# Editing a minibinder against a cyanobacterial glycosyl transferase

The target is a glycosyl transferase from Cyanobacteriota, or possibly one domain of it.

Target sequence: MKAFSTITEVGLTGGTPRYPEKELRDKFNLTKPRERTILLTFGGLGLQAIPYDNLSLFPAWDFITFDRHAPDIDNLIKIRDNHYRPVDFMPLSGKVISKPGYSTFAEALRLDVPIVSLTREDFAESPLLLEGIKNHSWHQILNPVDFFRGNWCFLQESLKKPRSTAKLAKNGTETIAKKIVEFYQT

Its site is largely helical, with nonpolar patches around Phe105 and Leu109 and around Ile176 and Phe183. Loops carrying Leu12 and Leu168 to Asn171 also contribute. The binder has 63 residues and meets the site with two helices joined by a short loop.

Starting design: SERRERLEKAADLFAAIYRETMSEAKKKGNIIEIAELLEQKEIFRKGFKEAGLLDYFDKVMNQ

Here is the predicted structure of the unmutated complex.
């Protein structure tokens, strides 16, 4: 099977950045320092949309979005080209704002990007994800109600320190893939 | 067939290793390993779908 051979030859690490930081900064005119650059990984939660008008209150910050429905705002950089992924912008971001999700959180942890997580009562895996980022990342946990109402005081607040000094293993998927390919080839 | 039997055994092996490894990753709270396992499951699912074993794969993964 082609997928087994691909896994064996190339370790998978989840998403990894594909573009140099300078190239992205030049193309998208990203001029703010990393610590004032925010990656928004979603456009909304349920029926609530991000209050994009709020961004005008934070002109010292750049915000990056993949939301095609986002309005044109001076400090909102919209990525419309399907060749780019959110992980490509993580190295130049000082915070990634996300709903709890294993893929996004793992990418941010591997790249040492501070994580700003919305708490969701109905996300079944939330406790493991939230404990993971509290232990291993600089982080903030936001109340979704405050966030969607436009209360973004968290931008002026300090990030919380990781609870643990132990670094998570940044492994590929090689072990399982190797075992399966070895079995199939015998 | 012999080909199908070998593929079914490979799916069984993947499911067994995935289940054990995911349980350990969750006990450690290692969300990087959990994310990698979830990605690996999707890649293998695609491979088994292309091989005509999607229903079998989904069955053994849900045990």
């Amino acid at each position: 099977m082609k997928a087994f051979s691909t896994i064996t030859e190339v370790g998978l690490t989840g998403g990894t950045p594909r573009y140099p930081e300078k190239e992205l900064r030049d193309k998208f005119n990203l001029t703010k320092p990393r610590e004032r650059t925010i990656l928004l990984t979603f456009g909304g939660l349920g029926l609530q949309a991000i209050p994009y008008d709020n961004l005008s209150l934070f002109p010292a910050w750049d915000f990056i979005t993949f939301d095609r429905h986002a309005p044109d705002i001076d400090n909102l950089i919209k990525i419309r080209d399907n060749h780019y992924r959110p992980v490509d912008f993580m190295p130049l971001s000082g915070k990634v704002i996300s709903k709890p999700g294993y893929s996004t959180f793992a990418e941010a942890l591997r790249l040492d990007v501070p994580i700003v997580s919305l708490t969701r009562e109905d996300f079944a895996e939330s406790p493991l994800l939230l404990e993971g980022i509290k232990n291993h990342s600089w982080h903030q946990i936001l109340n979704p109600v405050d966030f969607f109402r436009g209360n973004w005081c968290f931008l002026q607040e300090s990030l919380k320190k990781p609870r643990s000094t132990a670094k998570l293993a940044k492994n590929g998927t090689e072990t399982i893939a190797k075992k399966i390919v070895e079995f199939y080839q015998t | 067939s012999e080909r199908r039997e070998r593929l079914e055994k490979a799916a069984d092996l993947f499911a067994a290793i995935y289940r054990e490894t995911m349980s350990e990753a969750k006990k450690k709270g290692n969300i990087i390993e959990i994310a990698e396992l979830l990605e690996q499951k999707e890649i293998f699912r695609k491979g088994f779908k292309e091989a005509g074993l999607l229903d079998y794969f989904d069955k053994v993964m849900n045990q």

All structures and binding effects here are inferred by computation, and none is observed experimentally.

## L7E, I31G and F44I

The L7E, I31G, F44I mutant shows far poorer predicted binding. In the starting design, binder Leu7 touches target Met1 and Tyr184, Ile31 sits among target Tyr102, Phe105, Leu109, Leu129 and Gly132, and Phe44 meets target Phe4, Ile7 and Ile180. The mutant has no reliable pose. Each edit removes nonpolar surface, a likely cause, though their shares cannot be separated. The start remains the running best.

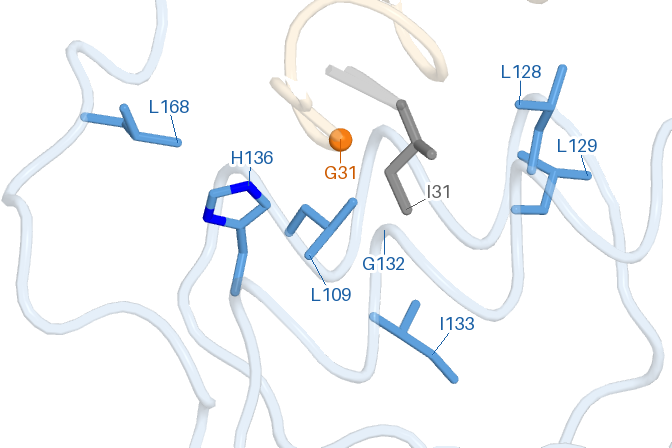
I31G near target Leu109, Leu129 and Gly132, with the old side chain gray, the new one orange and target residues blue. Each close-up shows one of several predicted models, with close polar atoms joined by dashes; the text counts only contacts that most of the models share.

## I32Y and E36Q

With I32Y and E36Q, predicted affinity falls sharply. On helix 2, binder Ile32 lies against target Ala106, Leu109, Arg110, Leu168 and Lys170, while Glu36 forms a salt bridge with target Arg110. The mutant cannot be placed with confidence. Tyrosine may crowd its slot, and glutamine lacks the charge for the bridge. Both edits are dropped.

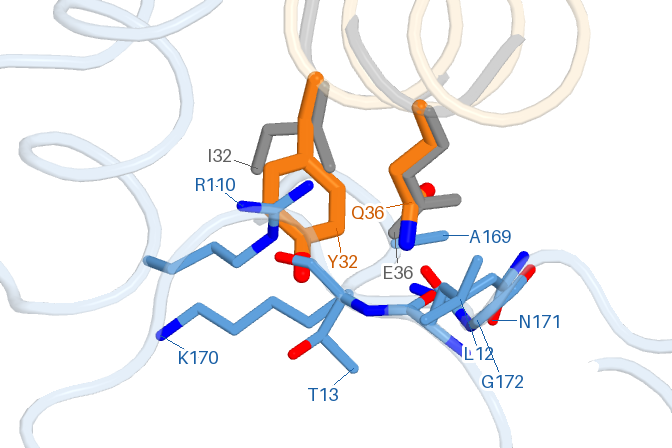
I32Y and E36Q laid onto the earlier pose, near target Arg110, Lys170 and Gly172.

## G29L

The G29L mutant is predicted to bind more strongly than the running best. Gly29, in the binder's loop, makes no lasting contact, whereas leucine reaches target Leu128 and Glu131. Covering this surface seems to outweigh the contacts lost between binder Ile32 and target Ala106 and between binder Ala51 and target Met1. G29L is carried forward.

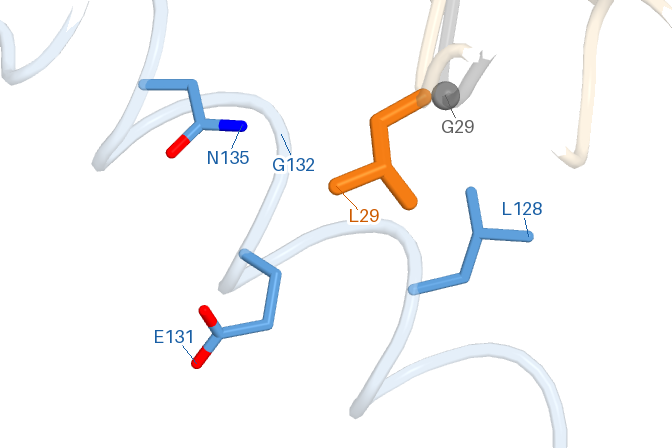
G29L beside target Leu128, Glu131 and Gly132.

## A10V

Status of A10V: predicted affinity about level with the running best. On helix 1, binder Ala10 touches target Phe183, while valine meets target Phe4 and Ile180 instead. This looks like an even trade of nonpolar partners, and new contacts elsewhere bring no clear gain. Ala10 stays.

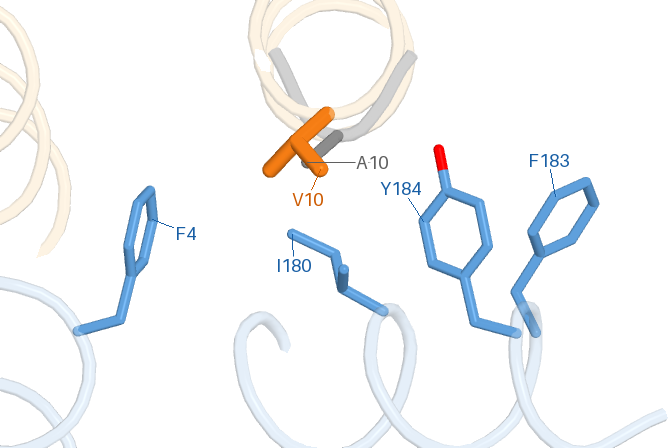
A10V among target Phe4, Ile180 and Phe183.

## F14M

The F14M mutant shows essentially unchanged predicted binding. Methionine rests on target Ile176 and Ile180 just as binder Phe14 does, which suggests that a flexible nonpolar chain serves as well as a ring. Phe14 stays.

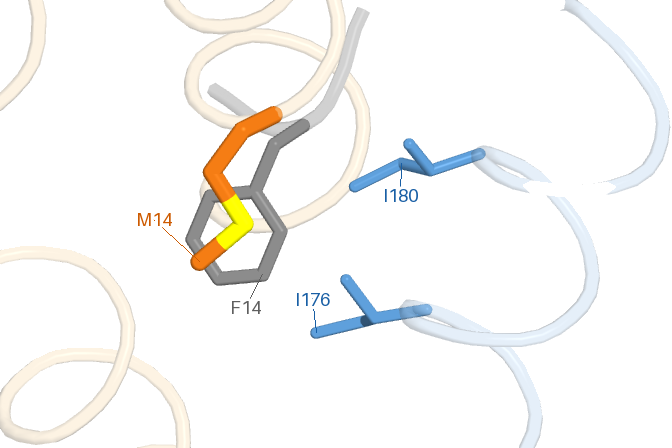
F14M against target Ile176 and Ile180.

## I32F and L38F

With I32F and L38F, predicted affinity drops steeply. Binder Ile32 fits between target Leu109, Arg110, Leu168 and Lys170, and Leu38 leans on target Tyr102. No dependable pose emerges for the mutant. Both edits preserve nonpolar character, so the bulk or shape of either ring is the likelier problem. Neither is kept.

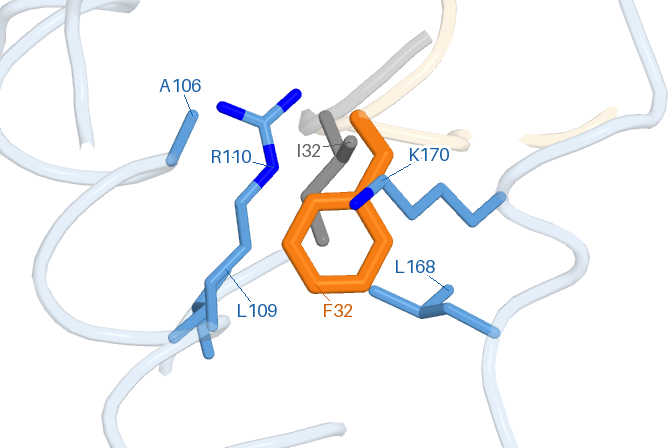
I32F near target Leu109, Arg110, Leu168 and Lys170.

## E33I and Q40F

The E33I, Q40F mutant is predicted to bind more tightly than the running best. Binder Glu33 only grazes the target, whereas isoleucine settles on target Ala169 and Gly172. Phe40 keeps Gln40's contact with target Thr173 but gives up a hydrogen bond to its backbone and a contact with Ile176. The backbone of binder Lys28 also gains a hydrogen bond to target His136. Added nonpolar packing may explain the gain, though neither edit is isolated. Both are carried forward.

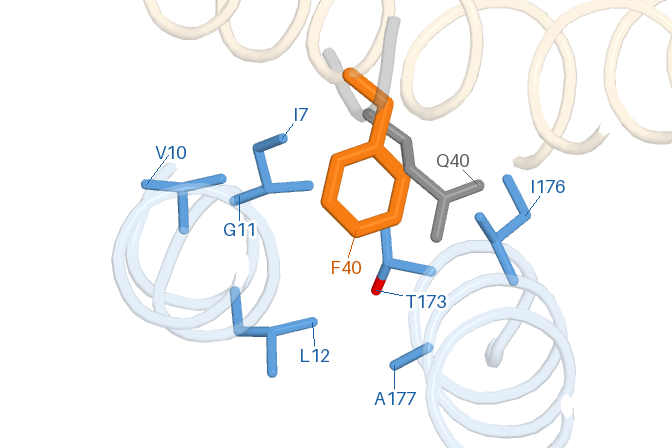
Q40F near target Leu12, Thr173 and Ile176.

## I31L and A35M

Status of I31L with A35M: predicted affinity far below the running best. Binder Leu31 keeps Ile31's contacts with target Phe105, Leu109, Leu129 and Gly132 but loses Ala106. Binder Met35 extends from target Tyr102, which alanine already touches, to Ser103 and Ala106. These modest shifts do not explain so large a loss, although methionine may be wedging into a tight space. Both edits are dropped.

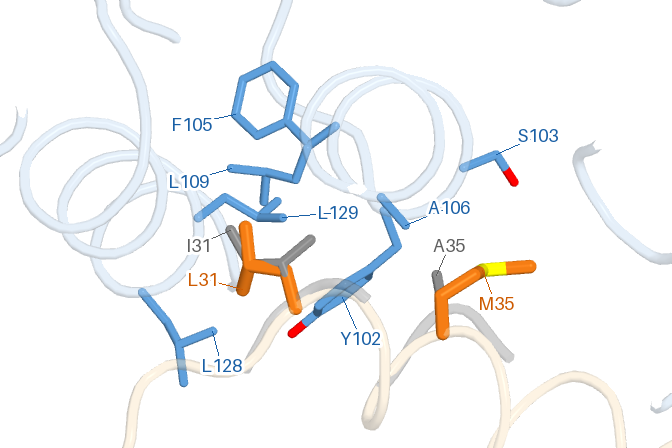
I31L and A35M near target Tyr102, Phe105, Ala106 and Leu109.

## L29V

The L29V mutant shows much weaker predicted binding. Binder Leu29 now rests on target Glu131 and Gly132, and with valine the pose becomes uncertain. Lost reach alone is a poor explanation, since glycine supports a pose here. Valine's branch next to the backbone may instead strain the loop. Leu29 stays.

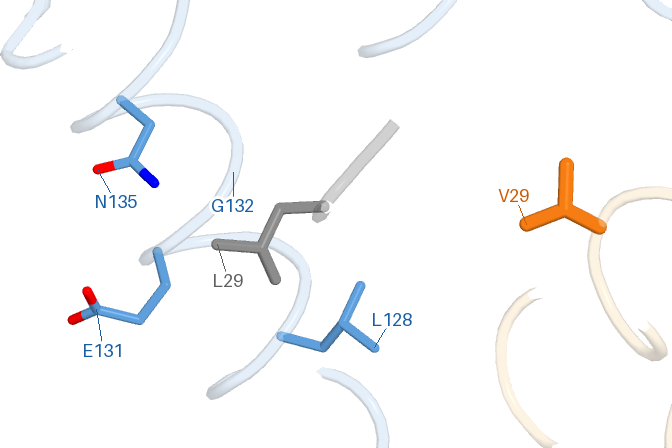
L29V laid onto the earlier pose, beside target Leu128, Glu131 and Gly132.

## I31Y

With I31Y, predicted affinity falls heavily. Binder Ile31 occupies the pocket of target Phe105, Ala106, Leu109, Leu129 and Gly132, and the mutant finds no convincing pose. A long ring with a polar tip probably cannot fit there. The glycine and leucine mutants, though they carry other edits, are also consistent with a pocket that is selective for shape. Ile31 stays.

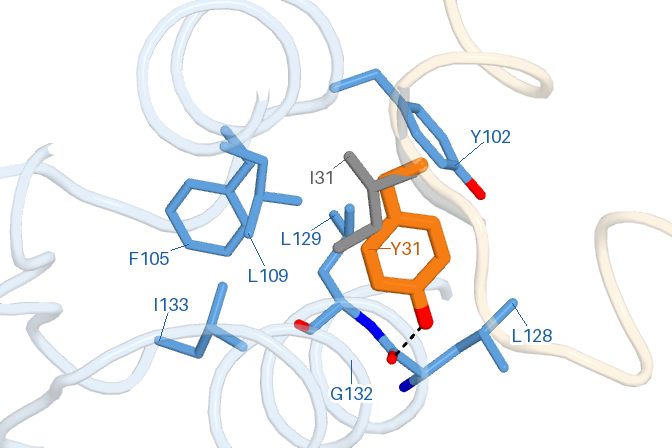
I31Y among target Phe105, Leu109, Leu129 and Gly132.

## I17L and I33S

The I17L, I33S mutant is predicted to bind about as strongly as the running best. Binder Leu17 touches target Ile176 and Lys179, as isoleucine does. Binder Ser33 replaces packing on target Ala169 and Gly172 with a hydrogen bond to the Ala169 backbone. That bond may offset the lost packing and the loss of binder Lys28's bond to target His136. Neither edit is kept.

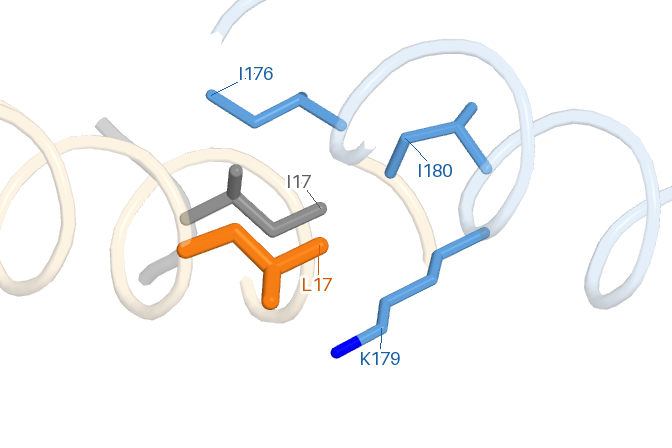
I17L beside target Ile176, Lys179 and Ile180.

## I33M and A51V

Status of I33M with A51V: predicted affinity roughly retained from the running best. Binder Met33 keeps target Gly172 but loses Ala169, and position 51 has no persistent contact as either alanine or valine. Elsewhere, binder Phe40 gains target Leu12 while some helix 1 contacts lapse. Position 33 appears to accept varied uncharged side chains. The running best is unchanged.

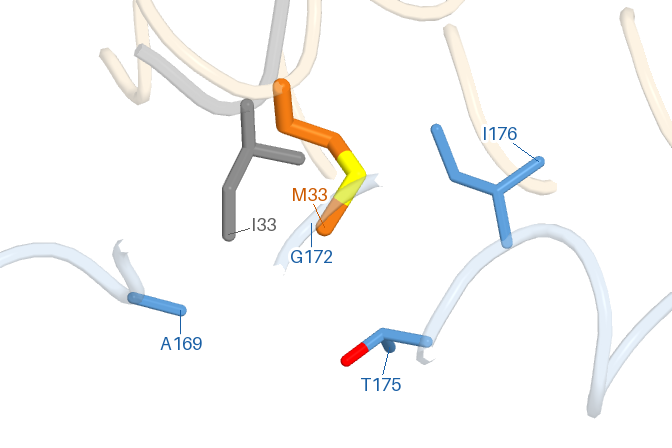
I33M near target Ala169 and Gly172.

## I17A, E36D and F40I

The I17A, E36D, F40I mutant shows far better predicted binding. Binder Ala17 keeps target Lys179 and exchanges Ile176 for Ile180 and Phe183. Binder Asp36 preserves the salt bridge to target Arg110, trades Thr173 for Leu12 and Gly172, and hydrogen bonds to the Gly172 backbone. Binder Ile40 adds target Leu12 to the existing Thr173 contact.

Along helix 1, binder Leu13, Ala16 and Tyr18 pick up target Tyr184, Phe183 and Ile176, respectively, while a few contacts elsewhere lapse. All three edits shrink a side chain, which may let the helices seat more closely, but none can be credited alone. All are carried forward.

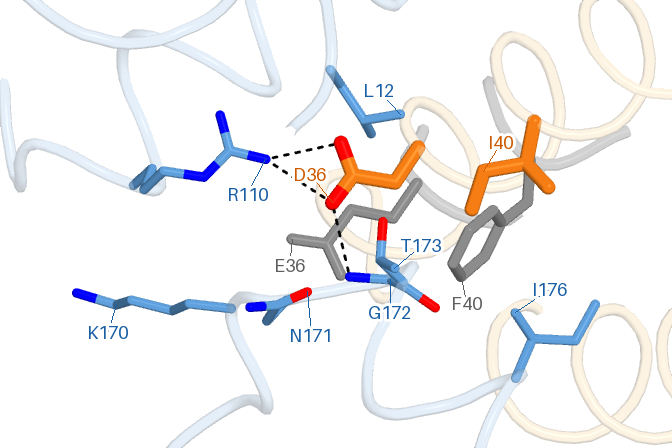
E36D and F40I near target Leu12, Arg110, Gly172 and Thr173.

## L13K, E20K and I33E

With L13K, E20K and I33E, predicted affinity declines sharply. Binder Leu13 covers target Ile180, Phe183 and Tyr184, but lysine keeps only Phe183. Binder Lys20 loses Glu20's salt bridge to target Lys179 and holds no stable contact. Binder Glu33 leaves the target's Ala169 to Gly172 stretch and just brushes Ile176. Lost nonpolar cover and repulsion between like charges are plausible causes. None of the edits is kept.

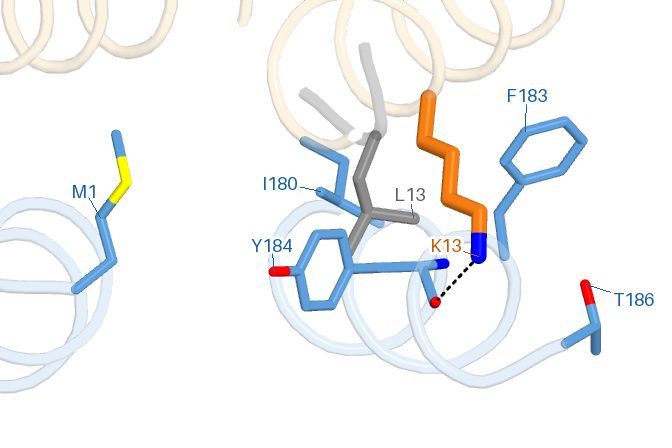
L13K near target Ile180, Phe183 and Tyr184.

## N30Y and I32T

The N30Y, I32T mutant is predicted to bind far less strongly than the running best. In the loop, binder Asn30 touches target Leu168 and hydrogen bonds to the Ala169 backbone, while Ile32 lies against target Leu109, Arg110 and Lys170. The mutant yields no trustworthy pose. Tyrosine probably cannot reproduce that short bond, and threonine may match the slot poorly by being smaller and polar. Both edits are dropped.

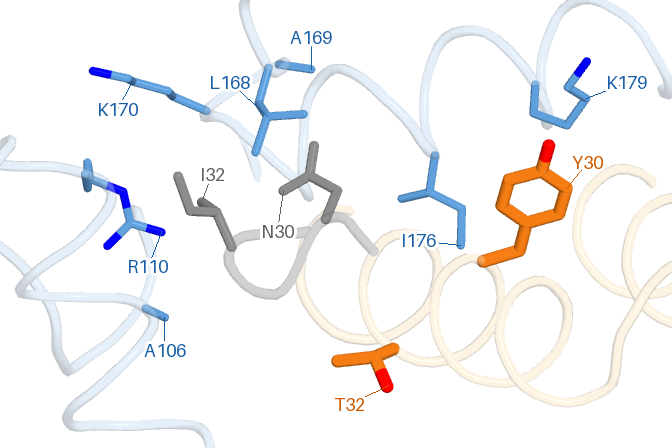
N30Y and I32T laid onto the earlier pose, near target Arg110, Leu168, Ala169 and Lys170.

## N30D and L38P

Status of N30D with L38P: predicted affinity greatly diminished versus the running best. Binder Asn30's contacts with target Leu168 and Ala169, and Leu38's with target Tyr102, give way to an unresolved pose. Aspartate cannot donate asparagine's side-chain hydrogen bond, and proline is likely to disrupt helix 2. Either could account for the loss, and neither is kept.

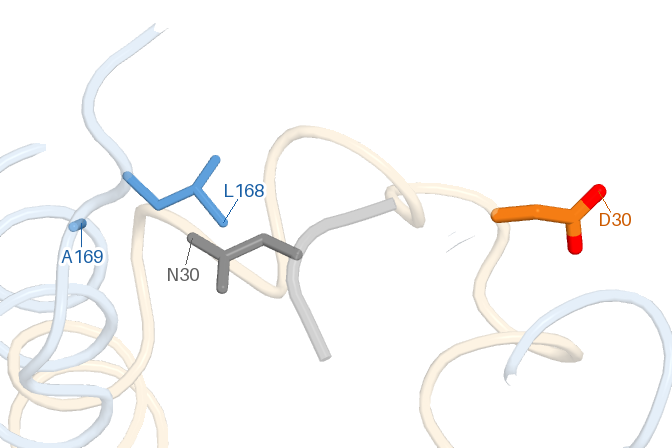
N30D laid onto the earlier pose, beside target Leu168 and Ala169.

## D36F

The D36F mutant shows much poorer predicted binding. Binder Phe36 reaches target Val10, Gly11 and Thr173, but forfeits aspartate's salt bridge to Arg110, hydrogen bond to Gly172 and contact with Leu12. Helix 1 also loses some packing on target Ile180, Phe183 and Tyr184. Together with the earlier mutant containing E36Q, this suggests that the position needs a negative charge. Asp36 stays.

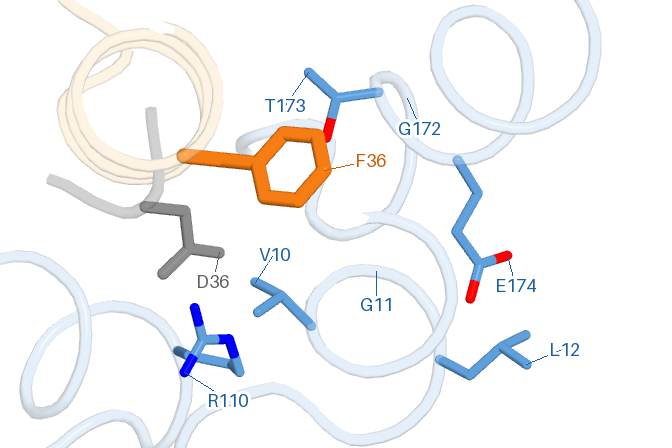
D36F near target Val10, Gly11, Arg110 and Thr173.

## The resulting design

The best design overall carries I17A, G29L, E33I, E36D and Q40I, the last by way of phenylalanine. It is predicted to bind far better than the start, and its modelled interface is confident.

Final sequence: SERRERLEKAADLFAAAYRETMSEAKKKLNIIIIADLLEIKEIFRKGFKEAGLLDYFDKVMNQ

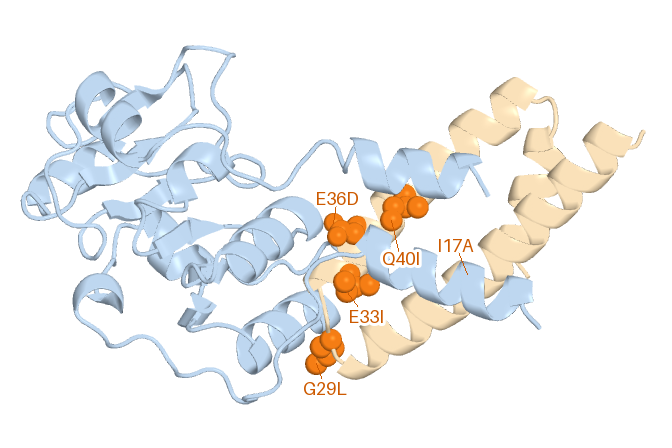
The whole final complex, with the target pale blue, the binder pale orange and side chains that differ from the start as orange spheres.

## What this target wants from a binder

The predictions favor an anchor at the binder's loop and the start of helix 2. This means leucine at 29 over target Glu131 and Gly132, asparagine at 30 bonding to the target's Ala169 backbone, and isoleucines at 31 and 32 around target Leu109. They also favor an acid at binder position 36 facing target Arg110, with aspartate appearing in the best combination. Position 33 accepts isoleucine, methionine or serine, while Ile40 covers target Leu12 and Thr173, and Leu38 rests on target Tyr102.

On helix 1, the predictions favor nonpolar cover for target Ile176, Ile180 and Phe183, supplied by Leu13, phenylalanine or methionine at 14, and a compact Ala17. Binder Glu20 complements target Lys179.

Single edits argue against valine at 29, tyrosine at 31 and phenylalanine at 36. Combined edits argue, less certainly, against replacing Asn30, Ile32 or Leu38, enlarging Ala35, or placing lysine at 13 or 20.